Student: The target is a putative pre-16S rRNA nuclease from Actinomycetes.

Target sequence: MNEEQSGPAATQWRRGRRLGVDLGKARVGVAVCDPDGILATPVATVRRDMRTSGEDIPSDIREIGEIAGEYDVVEIVVGLPVTLSGEEGPAAEHTRNWVRRFADHVSPVPVTLTDERLTTAVATRALNASGVRGKRKRSIVDQAAAVEILQNWLDHRRR

Starting binder: QLFDLNEEEKLFFLIAYFFPERLFEKYGGPKEFVKQMKERMKDLDEERQKRVFEDALKNYEKLIQ

Folding the sequences together gives this model.
């Protein structure tokens, strides 16, 4: 089972599912891809845990780690919110702090940050134009943002 | 080529319903997005190709429920 296919696109890319994560203020959007890294799809929305600190495992980190285990992912990609100019602010700092704890929890699965600009705002505007409101809409928006993060990352990795 | 039009058509409509406009604009629309995903999987064997679309359809169908 260690035979690698030889096509012209054969690379150092390790086969396996990836998880995409959109870390919001109140909720976390989660997406996953197929083992061949072709297509990102939505998985779940998880509530943020802003209260747990110290040695205890925040519930959002635990739940996303469980999802990562269920899909046996080989890598996790987290969106890093940056301004249009690429500058980092308080949201980026909060993301980096969360990722440090999360990476420790899911080790040895690597966690990669990828720049993400205005993704949630674009998805929210599209859904608002359709007239859809409520908790279902917010869950769809969060998952859609995670799909976009992961799909963009997959696109750039397979060039 | 290995998937019939109904499978591809279902995925196309579900993606168009739920996907962010910005992502589709990058690819030139939902139909072009699916076409590019098919091109990226062309080196996979037939079973892997089917599983990519089948898994995607399952996930998107859950959003309707």
């Amino acid at each position: 089972m260690n035979e690698e296919q030889s096509g012209p696109a054969a690379t150092q890319w390790r086969r396996g599912r990836r998880l995409g994560v959109d870390l919001g203020k109140a909720r976390v959007g989660v997406a996953v891809c197929d083992p061949d890294g072709i297509l990102a799809t939505p998985v779940a929305t998880v509530r943020r845990d802003m209260r747990t600190s110290g040695e205890d495992i925040p519930s959002d980190i635990r739940e996303i780690g469980e999802i990562a285990g269920e899909y046996d992912v080989v890598e996790i990609v987290v969106g890093l919110p940056v301004t249009l100019s690429g500058e980092e602010g308080p949201a980026a700092e909060h993301t980096r702090n969360w990722v440090r704890r999360f990476a420790d929890h899911v080790s040895p699965v690597p966690v990669t940050l990828t720049d993400e600009r205005l993704t949630t705002a674009v998805a929210t505007r599209a859904l608002n134009a359709s007239g859809v409101r409520g908790k279902r809409k917010r869950s769809i928006v969060d998952q859609a943002a995670a799909v976009e993060i992961l799909q963009n990352w997959l696109d750039h990795r397979r060039r | 080529q290995l998937f019939d039009l109904n499978e591809e058509e279902k995925l196309f409509f579900l993606i168009a319903y739920f996907f962010p406009e910005r992502l589709f604009e990058k690819y030139g629309g939902p139909k072009e997005f699916v076409k590019q995903m098919k091109e990226r999987m062309k080196d996979l064997d037939e079973e892997r190709q089917k599983r990519v679309f089948e898994d995607a359809l399952k996930n998107y169908e859950k959003l309707i429920q």

Tutor: All structures and binding effects here are computed, not measured.

Student: Does the binder's F19I, Y27A variant retain, exceed or fall short of the starting design's binding?

Tutor: It is predicted to fall short. I19 only grazes target A40 and V147, where F19 had no stable contact. A27 cannot make the tyrosine's hydrogen bond to target D155, a plausible cost, and binder F18 also leaves target I140.

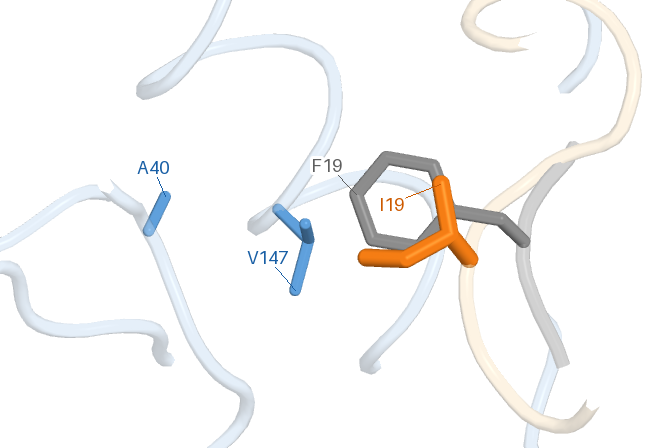
F19I near target A40 and V147, with the old side chain gray, the new one orange and target residues blue. Throughout, dashed lines are the polar contacts of just the one model drawn; the description keeps to bonds found in a majority of the models.

Student: True or false: D43Y with Y60K would cost some binding.

Tutor: True, predicted binding is lost. Position 43 stays off the target either way. Y60 rests against target T41 and P42, while K60 finds no lasting partner, so the aromatic ring is probably missed.

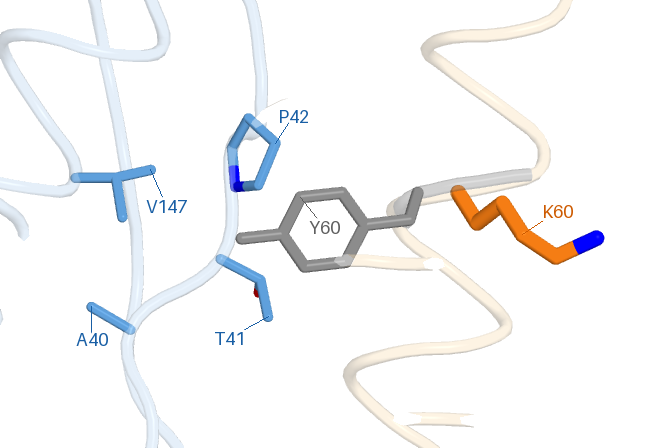
Y60K with target A40, T41, P42 and V147.

Student: So if I introduce L11A and L63D, does binding go down?

Tutor: Yes, it drops in the model. A11 gives up a faint contact with target L39. L63 lies against target P42, whereas D63 merely brushes P42, V43 and Q143. A short, charged side chain likely covers that proline poorly.

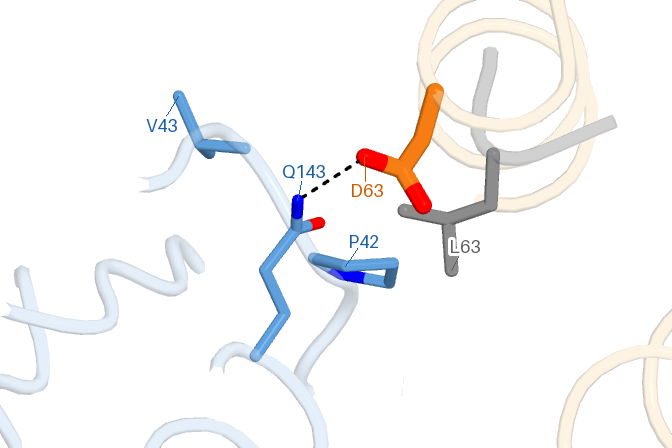
L63D with target P42, V43 and Q143, the old binder overlaid on the new pose.

Student: Should F18M with A56V be considered a downgrade?

Tutor: Yes, a predicted downgrade. Position 18 trades target I140 for P42, V56 meets target L39 as alanine did, and binder R22 loses target V122. The contacts don't single out a cause.

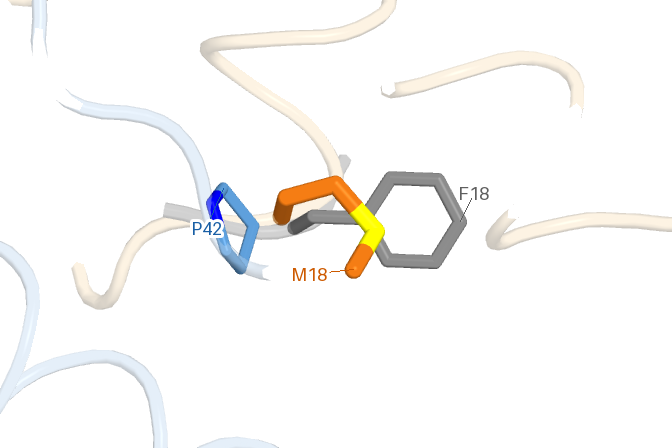
F18M with target P42, the old binder overlaid on the new pose.

Student: How does M37Y with I64E compare with the baseline?

Tutor: It retains about the same predicted binding, so the starting design stays. M37 touches target I38 and L39, while Y37 keeps only L39, and E64 drops a marginal contact with target R136. The pose shifts, and the contacts don't explain why these losses are tolerated.

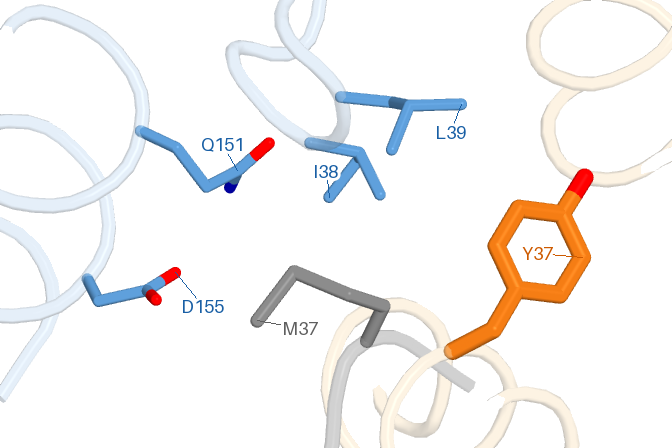
M37Y with target I38, L39, Q151 and D155.

Student: True or false: F19L with L23H would weaken binding.

Tutor: False; it gains predicted binding and becomes the baseline. Neither original residue had a stable contact. Now L19 nestles against target A144 and V147, and H23 lies against target E148 and hydrogen-bonds to it. Leucine suits a small nonpolar patch and histidine can donate to a carboxylate, so either or both may help.

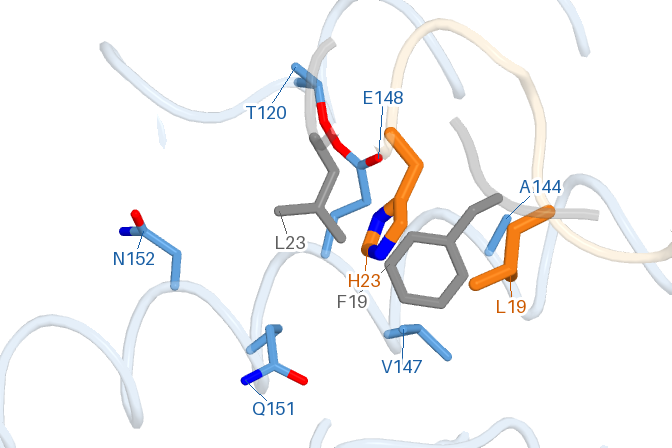
F19L and L23H with target T120, A144, V147, E148, Q151 and N152.

Student: If I add F18E and F33I, does binding go down?

Tutor: Yes, the prediction is that it drops. E18 hardly reaches target I140, which F18 covered, and I33 loses the ring's contacts with target L39 and Q151. The pose shifts, pulling binder L19 and H23 off their partners. Those rings may help seat the binder.

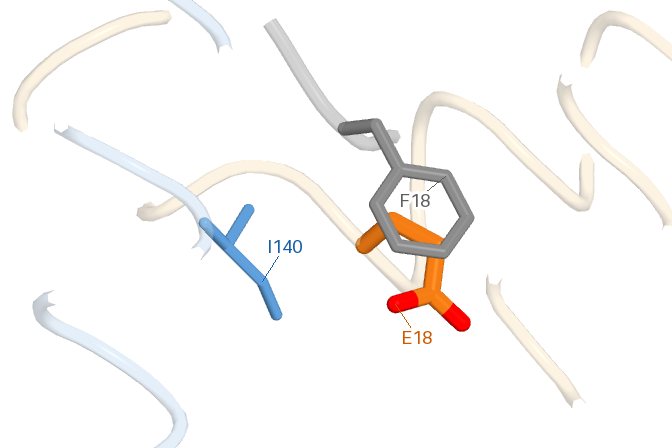
F18E with target I140.

Student: Is the R40L, R48H variant a downgrade?

Tutor: Yes, a large one in the model. R40 forms a salt bridge with target D155, and R48 another with target D36. L40 touches target I38 and R158, and H48 still touches D36, but both bridges vanish. That probably outweighs any relief from removing R48's positive charge beside target R15.

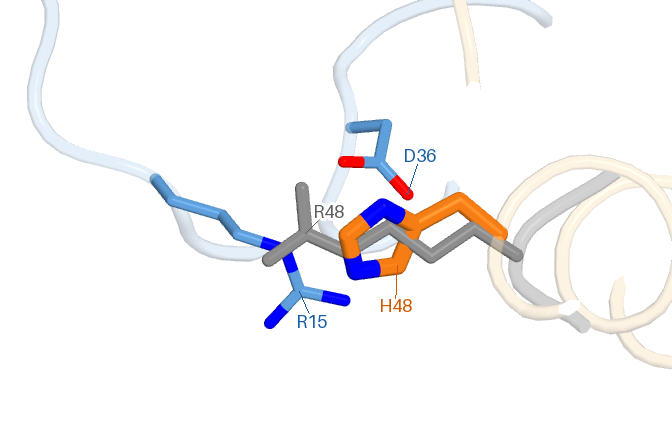
R48H with target R15 and D36.

Student: Does L19V with H23L match, beat or trail the baseline?

Tutor: It is predicted to trail. The shorter V19 loses target A144 and only skims V147. L23 touches target E148 and Q151 but cannot hydrogen-bond as histidine did. Reach and polarity may both matter here.

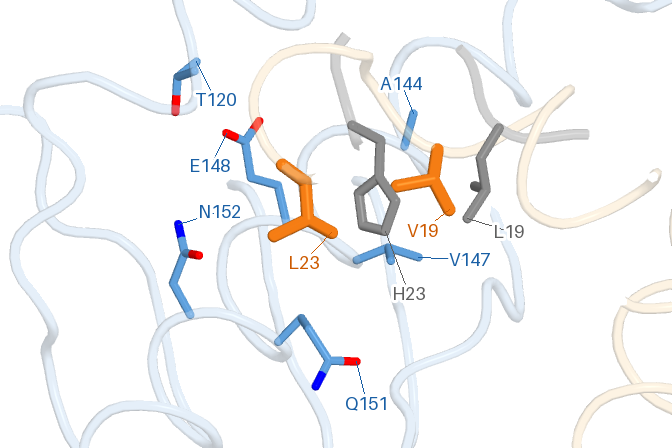
H23L and L19V with target T120, A144, V147, E148, Q151 and N152.

Student: True or false: Y27H with R40L would cost binding.

Tutor: True, a great deal of predicted binding is lost. The model cannot place this variant reliably, so its contacts are unknown. Y27 and R40 both engaged target D155, by hydrogen bond and salt bridge, and changing both plausibly removes an anchor.

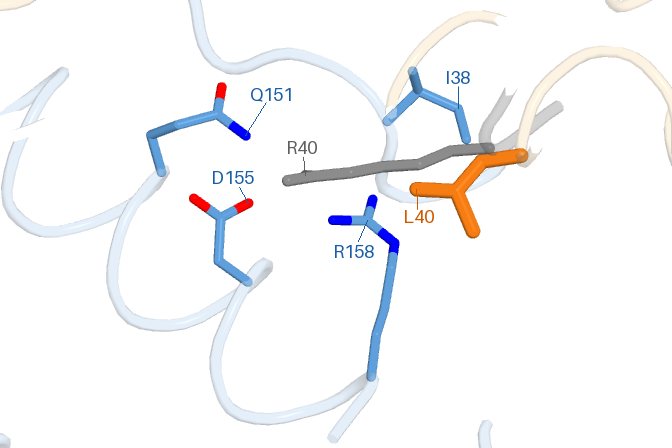
R40L with target I38, Q151, D155 and R158.

Student: So if I introduce E8Q and R22Q, does binding go down?

Tutor: No, predicted binding goes up, and this is the new baseline. Position 8 stays clear of the target. R22 touched target T120 and A123, while Q22 keeps only T120. Elsewhere, binder I15 gains target L39 and binder L44 gains target I38. The binder may settle better against that nonpolar pair, but neither mutation can be credited alone.

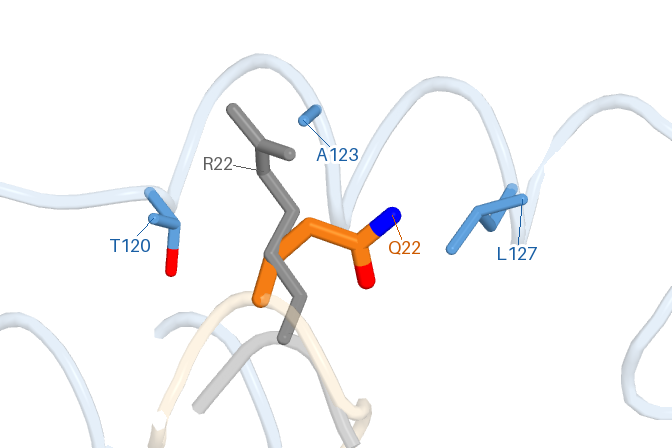
R22Q with target T120, A123 and L127.

Student: Would H23L with A56F count as a downgrade?

Tutor: Yes, a steep predicted downgrade. L23 touches target E148 and Q151, as H23 does in this baseline. F56 presses against target L39 and T41, which alanine only grazed. Meanwhile binder L19 loses target A144, and binder K26 and Y27 lose contacts with target D155. The bulky ring may prop the interface apart, though losing histidine could contribute too.

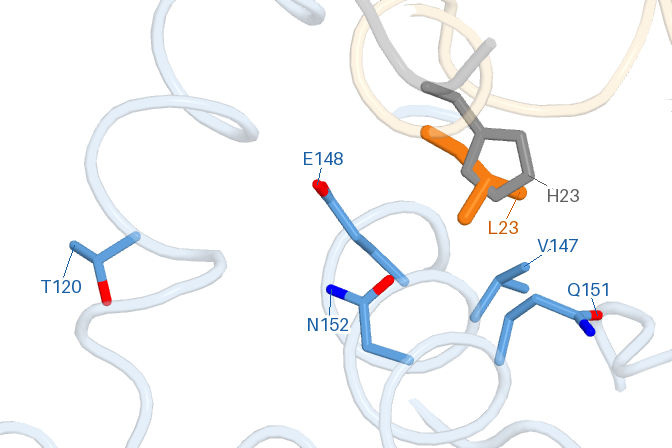
H23L with target T120, V147, E148, Q151 and N152.

Student: Does A16I with Y17E retain, exceed or fall short of the baseline?

Tutor: It roughly retains the predicted binding and is not carried forward. Neither original residue holds the target, nor does I16, but E17 adds a backbone hydrogen bond with target R136. Binder F18 gains contacts while binder F33 and M37 lose some, so the changes may cancel.

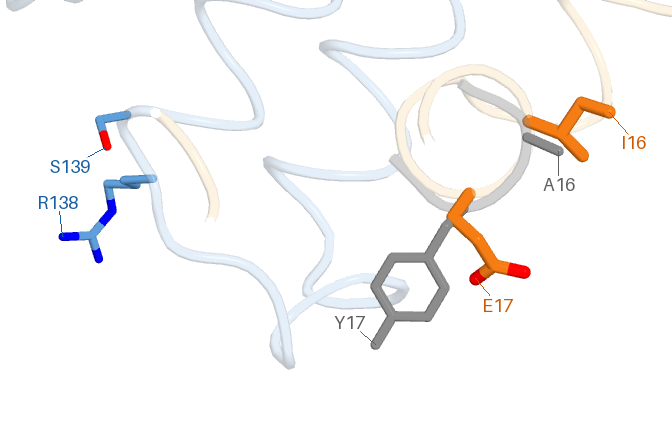
Y17E and A16I with target R138 and S139.

Student: True or false: Y17K with F18M would lose some binding.

Tutor: True, the model has it weakening. Position 17 has no lasting contact either way, and M18 actually meets target I140 more fully than F18 does. The contacts don't account for the drop.

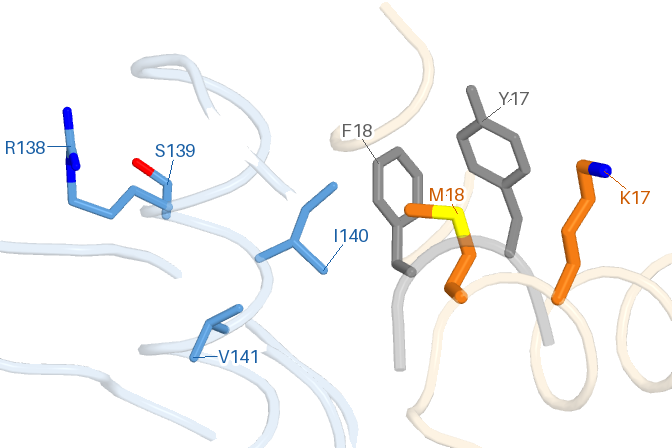
F18M and Y17K with target R138, S139, I140 and V141.

Student: If I make M37F and N59S, does binding go down?

Tutor: Yes, it is expected to drop. F37 keeps methionine's contacts with target I38 and L39, and S59 keeps asparagine's hydrogen bond to target T41. Binder F33 loses target Q151, perhaps nudged by the new ring, but the cause is unclear.

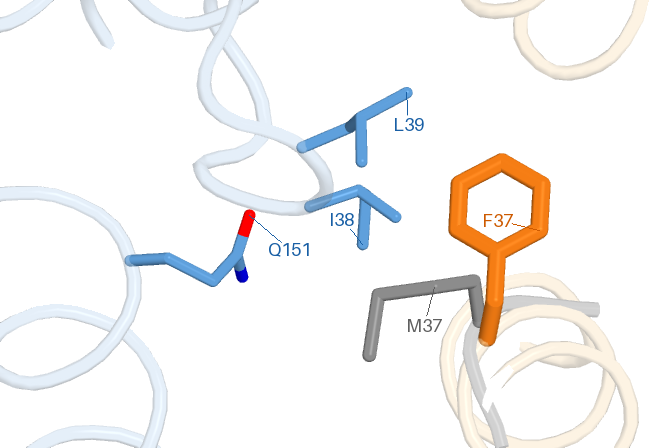
M37F with target I38, L39 and Q151.

Student: Should L19Q with P20Q be considered a downgrade?

Tutor: Yes, a major one by prediction. Q19 abandons target A144 and V147, and Q20 only brushes target P42, where the proline lay against target T124. The pose shifts, and binder K26 loses its bonds to target N152 and D155. Glutamine probably suits the nonpolar patch poorly, and removing proline may loosen the binder's loop.

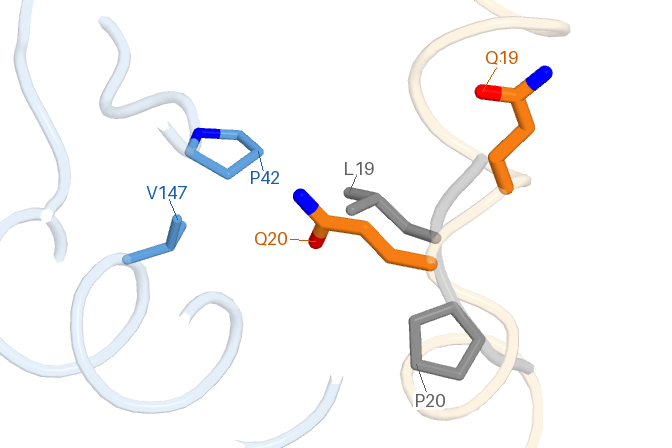
P20Q and L19Q with target P42 and V147, the old binder overlaid on the new pose.

Student: Where does L44Y with D55I stand against the baseline?

Tutor: It falls far short in predicted binding. Y44 touches target D36 and I38, just as leucine did. I55 reaches target Y71 but forfeits aspartate's salt bridge with target R17, and the bridge from binder K26 to target D155 also disappears. Lost charge pairing is a likely explanation, though the larger Y44 may share the blame.

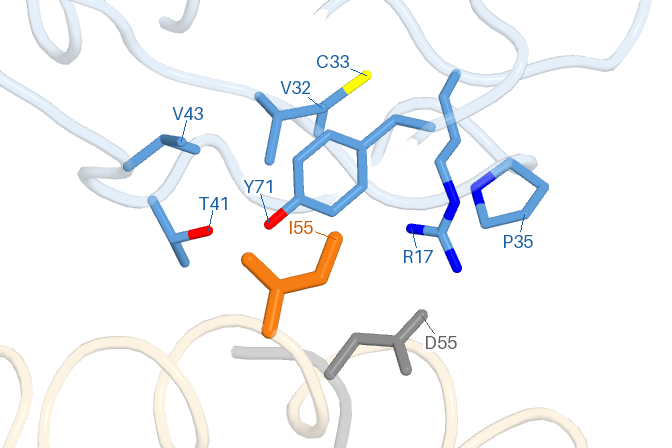
D55I with target R17, V32, C33, P35, T41, V43 and Y71.

Student: True or false: F33I with A56P would cost binding.

Tutor: True, the predicted loss is severe, and no dependable pose emerges. In the baseline, F33 spans target L39 and Q151, and A56 sits lightly by target L39 and T41. Isoleucine may lack the ring's reach, and proline could disrupt the binder's fourth helix.

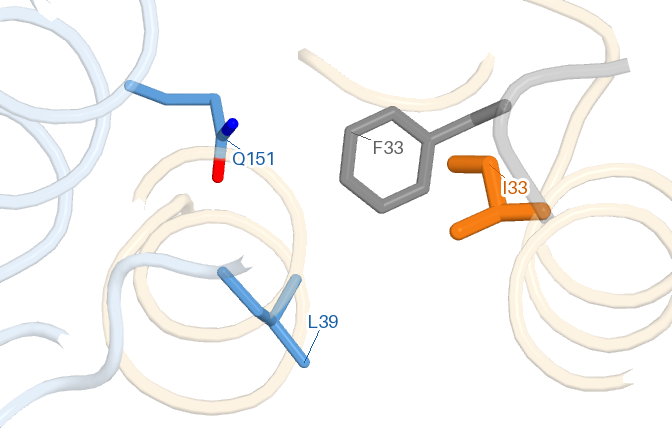
F33I with target L39 and Q151, the variant overlaid on the earlier design's pose.

Student: So if I introduce Y17E and M37S, does binding go down?

Tutor: Yes, computed binding drops. E17 makes a faint new contact with target R136. S37 scarcely reaches target I38 and L39, which methionine covered, and binder I15 loses L39 too. Since Y17E was tolerated alongside A16I, the small, polar serine is the likelier cause.

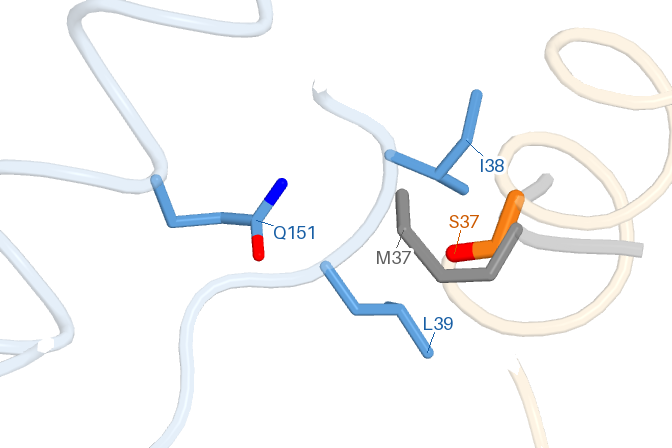
M37S with target I38, L39 and Q151.

Student: Which design is best overall?

Tutor: The one carrying E8Q, F19L, R22Q and L23H. Its predicted binding is far better than the starting design's, with a confidently modelled interface.

Final binder: QLFDLNEQEKLFFLIAYFLPEQHFEKYGGPKEFVKQMKERMKDLDEERQKRVFEDALKNYEKLIQ

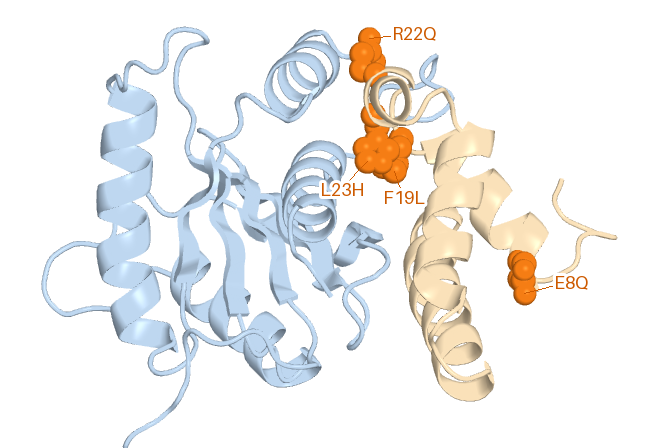
The final complex, with the target pale blue, the binder pale orange and side chains that differ from the start as orange spheres.

Student: What does this target want from a binder?

Tutor: Mutations came in pairs, so individual preferences are inferences. The predictions favor nonpolar cover for target I38 and L39, supplied by binder I15, F33, M37, M41, L44 and V52, and for target P42, supplied by binder Y60 and L63. They favor leucine at binder position 19 against target A144 and V147, with P20 beside it, histidine at 23 by target E148 and Q151, and neutral glutamines at 8 and 22 as a pair.

They also favor keeping the binder's polar partners: K26, Y27 and R40 for target D155, R48 for target D36, D55 for target R17, and N59 for target T41. They disfavor removing those salt bridges, putting polar or charged side chains on the nonpolar patches, shrinking binder position 19, 33 or 37, and replacing the small binder A56 with a bulkier residue or proline.